# Tuning a minibinder against a PB1 domain-containing protein

The target is a PB1 domain-containing protein from Papilionidae.

Target sequence: MPTQLVQDNHANDVRVKTVYSGDVMITYIKHNITLEEFTQEMIAICRFLPDQVFTMKWVDEEGDPCTISTQLELDEALRLYELNRDSELTVHGKCYYY

Starting binder: SEAALLARLRRRPRAQRRFMGAVQREAEQKGLSVEEVWDQQKEAFARQMGVSPAALERFLSDNPALARLLLHDYDRFARVLNQ

This is the structural model for those sequences.
């Protein structure tokens, strides 16, 4: 149907706005992305070092940070994105320097 | 201390309710008990709350009625916790 047509390879994707270190990065992920895949994408776009300890959080409607550290937590963020018909999921990366 | 743990368990009730709703939903979807999913997720819950996983586990073990409420009736858990 229309969502598979030419203009939008991301029609069924989740638009992710990642905020880290003063930068804003826009990427697209599948709704069924695994935590491992999501984590690797965040490492790549935020350019975390291989042994860097970091956290990922999304911000709920009350402005409270919610950790994305398990598949269940990621699935809940994506479920709410879908239910609320959000235009993007905002994710904040934070790393802990040695 | 138990007082510091209780103070953190009283914070952010919407986020906690959401987490426990996700636990319940996952259990239903996968045909698991809520307790089984909780065992997989309790450390993530503790991290979100900013409490030691070990301290949370001891508290719930020492307070089984509260543990049942957390897993099965978050709104009552929050009300009892605030008494």
């Amino acid at each position: 149907m229309p969502t598979q047509l030419v203009q939008d390879n991301h029609a069924n994707d989740v638009r992710v706005k990642t905020v880290y270190s003063g930068d804003v990065m826009i990427t697209y992920i599948k709704h069924n992305i695994t935590l491992e895949e999501f984590t690797q994408e965040m490492i790549a776009i935020c350019r975390f070092l291989p042994d860097q300890v970091f956290t990922m959080k999304w911000v709920d409607e009350e402005g409270d940070p919610c950790t994305i550290s398990t598949q269940l937590e990621l699935d809940e963020a994506l479920r709410l994105y879908e239910l609320n018909r959000d235009s993007e999921l905002t994710v904040h990366g934070k790393c802990y320097y040695y | 201390s138990e007082a510091a743990l209780l103070a953190r368990l009283r914070r952010r009730p919407r986020a906690q309710r959401r987490f426990m709703g996700a636990v319940q939903r996952e259990a239903e979807q996968k045909g698991l008990s809520v307790e089984e999913v909780w065992d997989q997720q309790k450390e993530a819950f503790a991290r979100q709350m900013g409490v030691s996983p070990a301290a949370l586990e001891r508290f719930l073990s020492d307070n089984p009625a509260l543990a049942r409420l957390l897993l099965h009736d978050y709104d009552r858990f929050a009300r009892v916790l605030n008494q």

All structures and binding outcomes here are computed rather than measured.

## Trial 1: V23F and Q41F

Two binder residues become phenylalanine. V23, in helix 2, only grazes target L72, while Q41, in helix 3, hydrogen-bonds to target T70 and rests against T70 and L72. With both replacements in place, the binder is predicted to bind far worse.

No reliable bound arrangement emerges. Two rings may crowd target L72, but their effects cannot be separated. The starting sequence remains the working design.

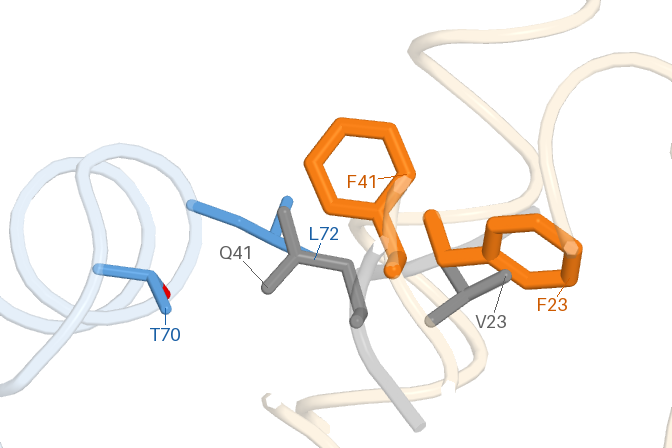
V23F and Q41F beside target T70 and L72, with old side chains in gray, new ones in orange and target residues in blue. Throughout, dashed lines are the polar contacts of just the one model drawn; the text goes by what most predictions agree on, which may be fewer bonds.

## Trial 2: Q16G

Binder Q16, in helix 2, has no consistent contact with the target. Applied to this binder, Q16G is predicted to be roughly neutral for binding.

Glycine makes no steady contact either, which probably explains the tolerance. Binder Q48 gains hydrogen bonds to the backbone of target P65 and T67 without an evident payoff, and the working design keeps Q16.

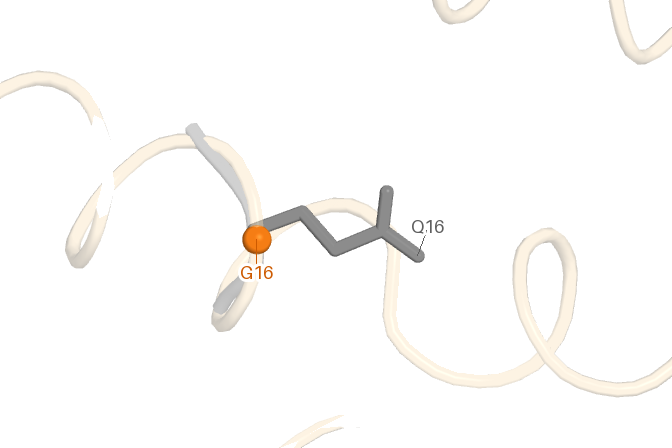
Q16G, with no target residue near enough to be drawn.

## Trial 3: R14M and Q41M

Methionine replaces both binder R14, a helix 2 residue that leans on target E62 and forms a salt bridge with it, and Q41, the partner of target T70 and L72. Binding-wise, this variant is predicted to be severely impaired.

It cannot be placed confidently on the target. Methionine reproduces neither the salt bridge nor glutamine's hydrogen bonding, so lost polarity at either site could be responsible. Both replacements are dropped.

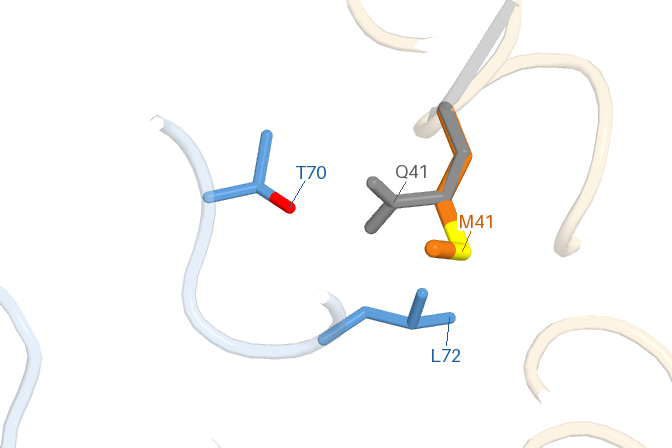
Q41M overlaid on the earlier design's pose, near target T70 and L72.

## Trial 4: R14E and Q41H

Here the binder's charge facing target E62 is reversed, and histidine replaces the glutamine touching target T70 and L72. With this pair in place, expected binding is much weaker.

The pose is too uncertain to read contacts from. Repulsion from target D60, E62 and D64 is a reasonable suspect, though the histidine may contribute. Neither replacement is kept.

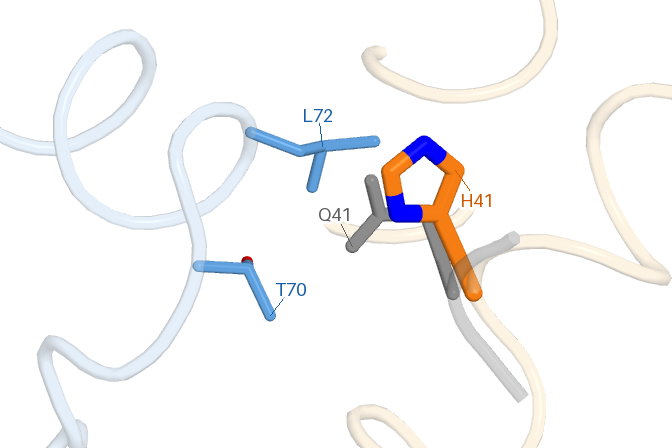
Q41H with target T70 and L72.

## Trial 5: R18E and A44L

Binder R18, in helix 2, lies against target W58, D60, E76 and L80 and forms a salt bridge with D60. Binder A44, in helix 3, just brushes target S69, T70 and E73. Together, R18E and A44L are predicted to be highly detrimental to binding.

No dependable complex results. Glutamate would face an acidic surface, and leucine may not fit where alanine does. The working design stays as it is.

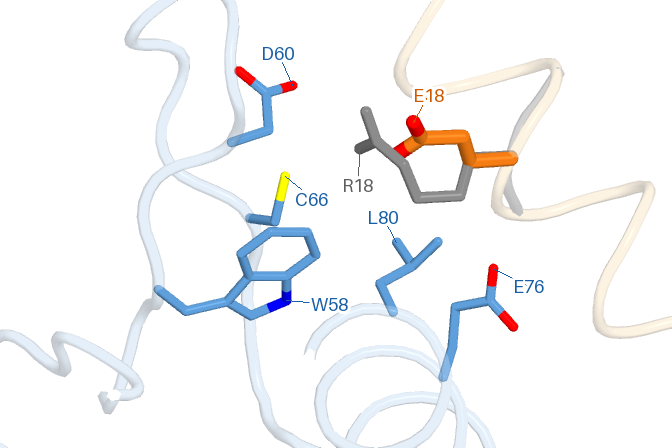
R18E overlaid on the earlier design's pose, among target W58, D60, C66, E76 and L80.

## Trial 6: A44K

Lysine replaces the small binder alanine that skims target S69, T70 and E73. In terms of binding, the A44K variant is predicted to be much poorer.

Again there is no trustworthy pose. Lysine could in principle pair with target E73, so the result suggests that space matters more than charge here. The binder keeps A44.

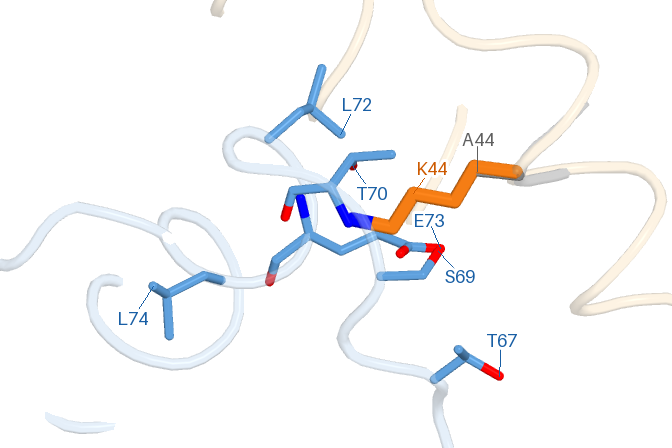
A44K overlaid on the earlier design's pose, with target residues including T67, S69, T70 and E73.

## Trial 7: R14S

Binder R14, with its salt bridge to target E62, is shortened to serine. With R14S in place, the binder is predicted to bind far better.

S14 still touches target E62, hydrogen-bonds to D60 and D64, and also bonds to D64 through its backbone. Neighbouring binder A15 now rests on target D64 and makes its own backbone hydrogen bond to it. Binder Q48 gains a hydrogen bond to the target T67 backbone, while binder R18 and Q41 stop packing against target E76 and T70, respectively.

The likely reason is that serine lets the start of helix 2 settle against the acidic loop. A helix's first turn has free backbone NH groups that suit carboxylates, and these bonds may outweigh a flexible salt bridge. R14S joins the working design.

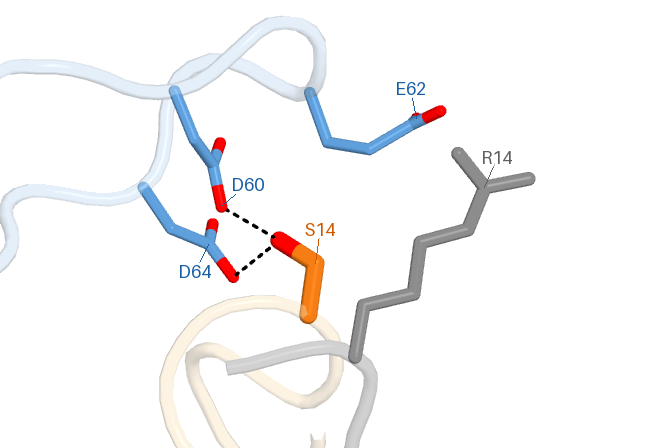
R14S beside target D60, E62 and D64.

## Trial 8: R12H and Q41N

Binder R12, in the loop before helix 2, lies against target D64 and P65. Binder Q41 hydrogen-bonds to target T70 and touches L72. Applied together, R12H and Q41N are predicted to benefit binding.

H12 keeps the same partners, while N41 retains target L72 but loses the T70 bond. Binder F19 gains contact with target L72, and binder S14 trades its side-chain hydrogen bond to target D64 for packing. Shorter side chains may allow a closer fit, though neither replacement can take the credit alone. Both enter the working design.

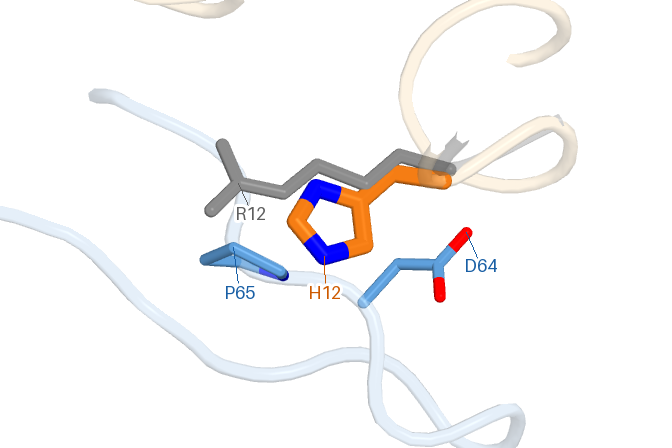
R12H against target D64 and P65.

## Trial 9: E26D

Binder E26, in helix 2, rests on target L72, and aspartate shortens it by one carbon. Binding-wise, the E26D variant is predicted to be essentially unchanged.

D26 still reaches target L72, although binder F19 no longer does. Preserving the charge and the contact seems to be enough. The working design retains E26.

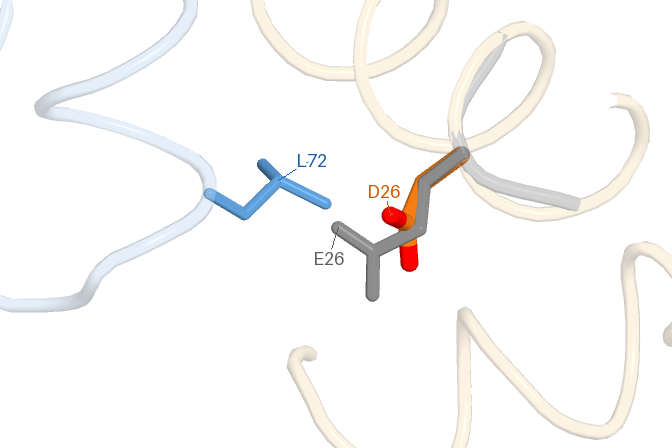
E26D next to target L72.

## Trial 10: R25E and A44L

Binder R25, in helix 2, forms a salt bridge with target E76 while lying against the like-charged R79. Binder A44 lightly touches target T67, S69, T70 and E73. With R25E and A44L in place, predicted binding falls sharply.

No convincing pose is found. Glutamate might suit target R79 but would repel E76. Leucine is also a suspect, given trial 6, so this says little about R25 alone. Both replacements are discarded.

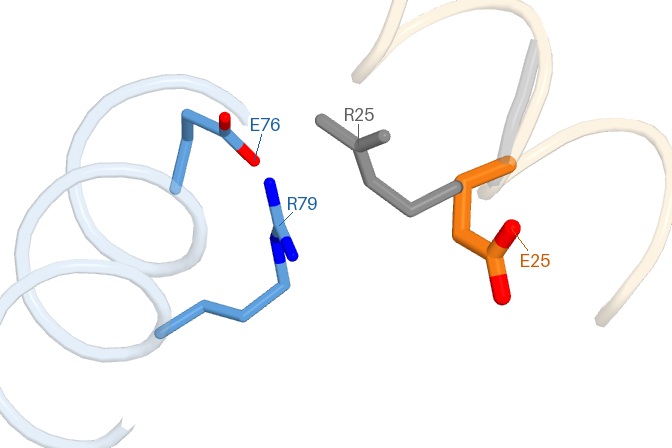
R25E overlaid on the earlier design's pose, near target E76 and R79.

## Trial 11: R18M

Binder R18 now sits against target W58, D60 and L80, with salt bridges to D60 and E61. Applied to this binder, R18M is predicted to be very damaging to binding.

Methionine contacts target W58, C66, E76 and L80 but forms no salt bridges, and binder Q48 stops packing against target T67. Nonpolar contact apparently cannot substitute for charge pairing, so R18 stays.

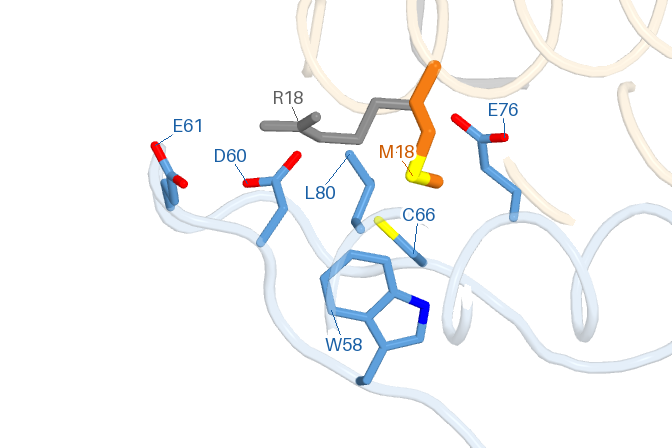
R18M among target W58, D60, E61, C66, E76 and L80.

## Trial 12: H12N and S14W

Binder H12 rests on target D64 and P65, while binder S14 nestles against target E62 and D64 and hydrogen-bonds to D60 and, through its backbone, D64. For binding, the H12N and S14W variant is predicted to be greatly impaired.

Its placement on the target is uncertain. Tryptophan probably prevents the close approach serine allows, although H12N is not tested separately. Neither is carried forward.

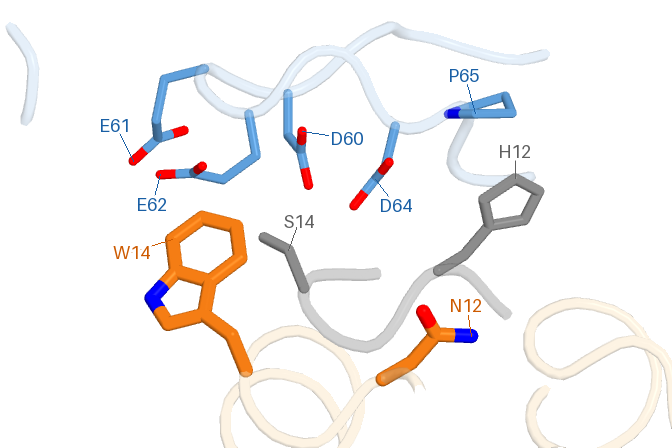
H12N and S14W with target D60, E61, E62, D64 and P65.

## Trial 13: R18Y

Tyrosine replaces the binder arginine that covers target W58 and L80 and pairs with D60 and E61. With R18Y in place, the binder is expected to bind far more weakly.

The ring keeps contact with target W58, D60 and L80, but the salt bridges disappear. Binder S14 and A15 also lose packing against target D64, as does binder F19 against target L72. Like methionine, tyrosine points to a need for positive charge, and the working design keeps arginine.

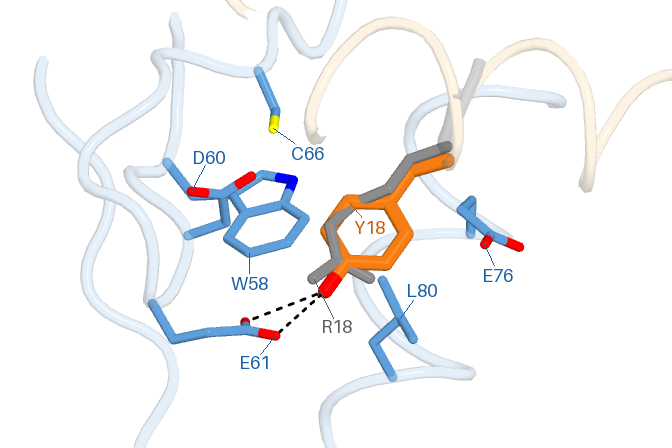
R18Y among target W58, D60, E61, C66, E76 and L80.

## Trial 14: P13K and A44S

Binder P13 opens helix 2 and only grazes target D64, while binder A44 skims target T67, S69, T70 and E73. Applied together, P13K and A44S are predicted to be detrimental to binding.

Yet hydrogen bonds appear, from the K13 backbone to target D64, from S44 to target T67 and E73, and from binder N41 to target T70. Binder F19 loses target L72, but the contacts do not really explain the decline. Losing proline's rigidity or burying a hydroxyl might carry a cost. The pair is not kept.

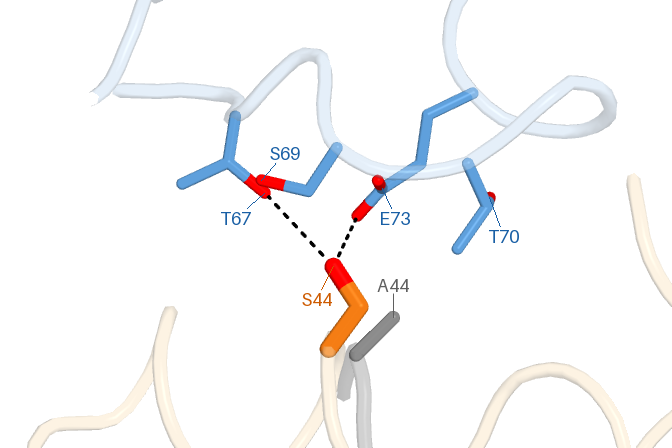
A44S beside target T67, S69, T70 and E73.

## Trial 15: H12F

Phenylalanine replaces binder H12, which lies against target D64 and P65. Binding-wise, the H12F variant is predicted to be about the same.

F12 touches the same residues, suggesting that histidine's polar atoms matter little here. H12 remains in the working design.

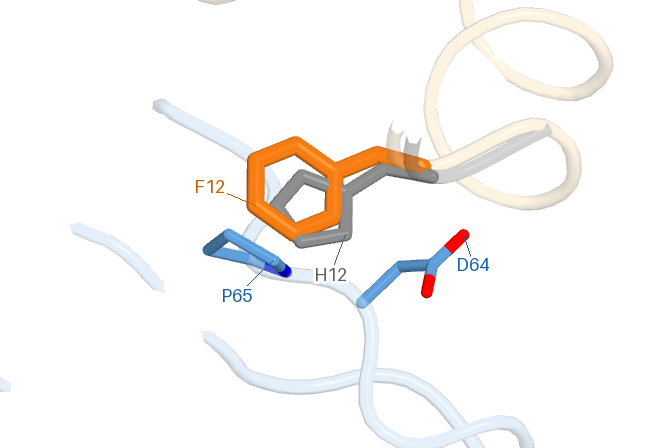
H12F against target D64 and P65.

## Trial 16: A15L

Binder A15, early in helix 2, sits on target D64 and hydrogen-bonds to it through the backbone. With A15L in place, modelled binding is far worse.

Leucine touches target C66 instead, and the backbone bond is gone. Binder S14 loses its bond to target D60 and its packing against E62, and binder H12 leaves target P65. New hydrogen bonds from H12 to target D64 and S14 to target E62, plus contact between binder R18 and target E76, do not appear to compensate. The extra bulk probably shifts the helix tip out of register, and A15 stays.

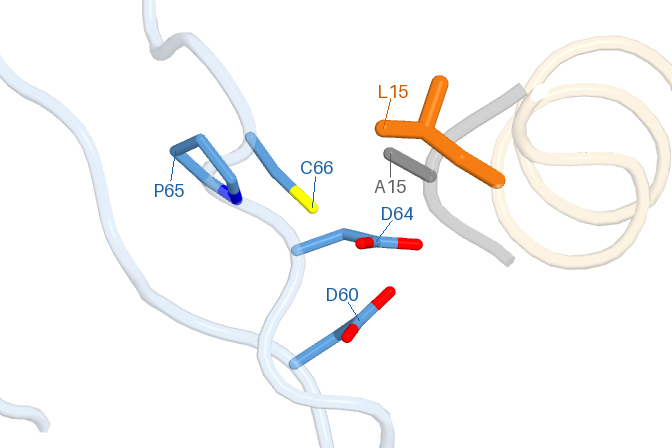
A15L with target D60, D64, P65 and C66.

## What this target wants from a binder

The best design carries R12H, R14S and Q41N. It has a confidently modelled interface and is predicted to bind far better than the start.

Final sequence: SEAALLARLRRHPSAQRRFMGAVQREAEQKGLSVEEVWDQNKEAFARQMGVSPAALERFLSDNPALARLLLHDYDRFARVLNQ

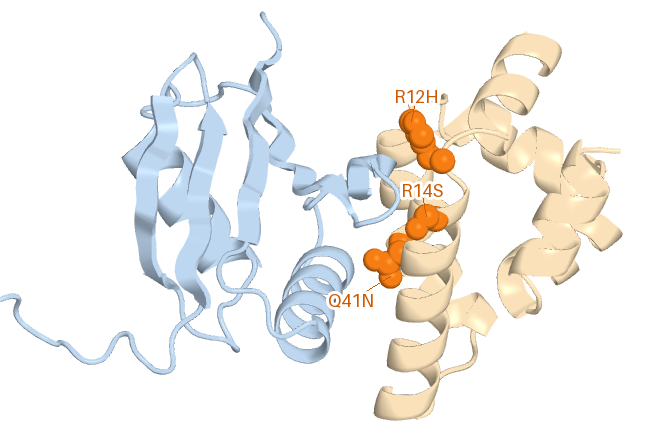
The whole final complex, with the target pale blue, the binder pale orange and side chains that differ from the start as orange spheres.

The predictions favor small residues where binder helix 2 meets target D60, E62 and D64: serine at 14 and alanine at 15, with their backbones bonding to D64. At binder position 18 they favor arginine, which combines packing on target W58 and L80 with salt bridges to D60 and E61. Binder position 12 accepts either histidine or phenylalanine.

Around that core, binder F19, A22, E26 and N41 surround target L72, with either acidic residue tolerated at 26. Binder R25 pairs with target E76, and binder R47 and Q48 hydrogen-bond to target S69 and the T67 backbone, though none of these three is tested alone.

The predictions argue against neutral replacements at binder position 18 and against bulk at 15, 44 and probably 14. Aromatic residues or methionine at 41 are suspect, but appear only in paired replacements. Overall, they favor a close fit to the acidic loop over simply adding hydrogen bonds.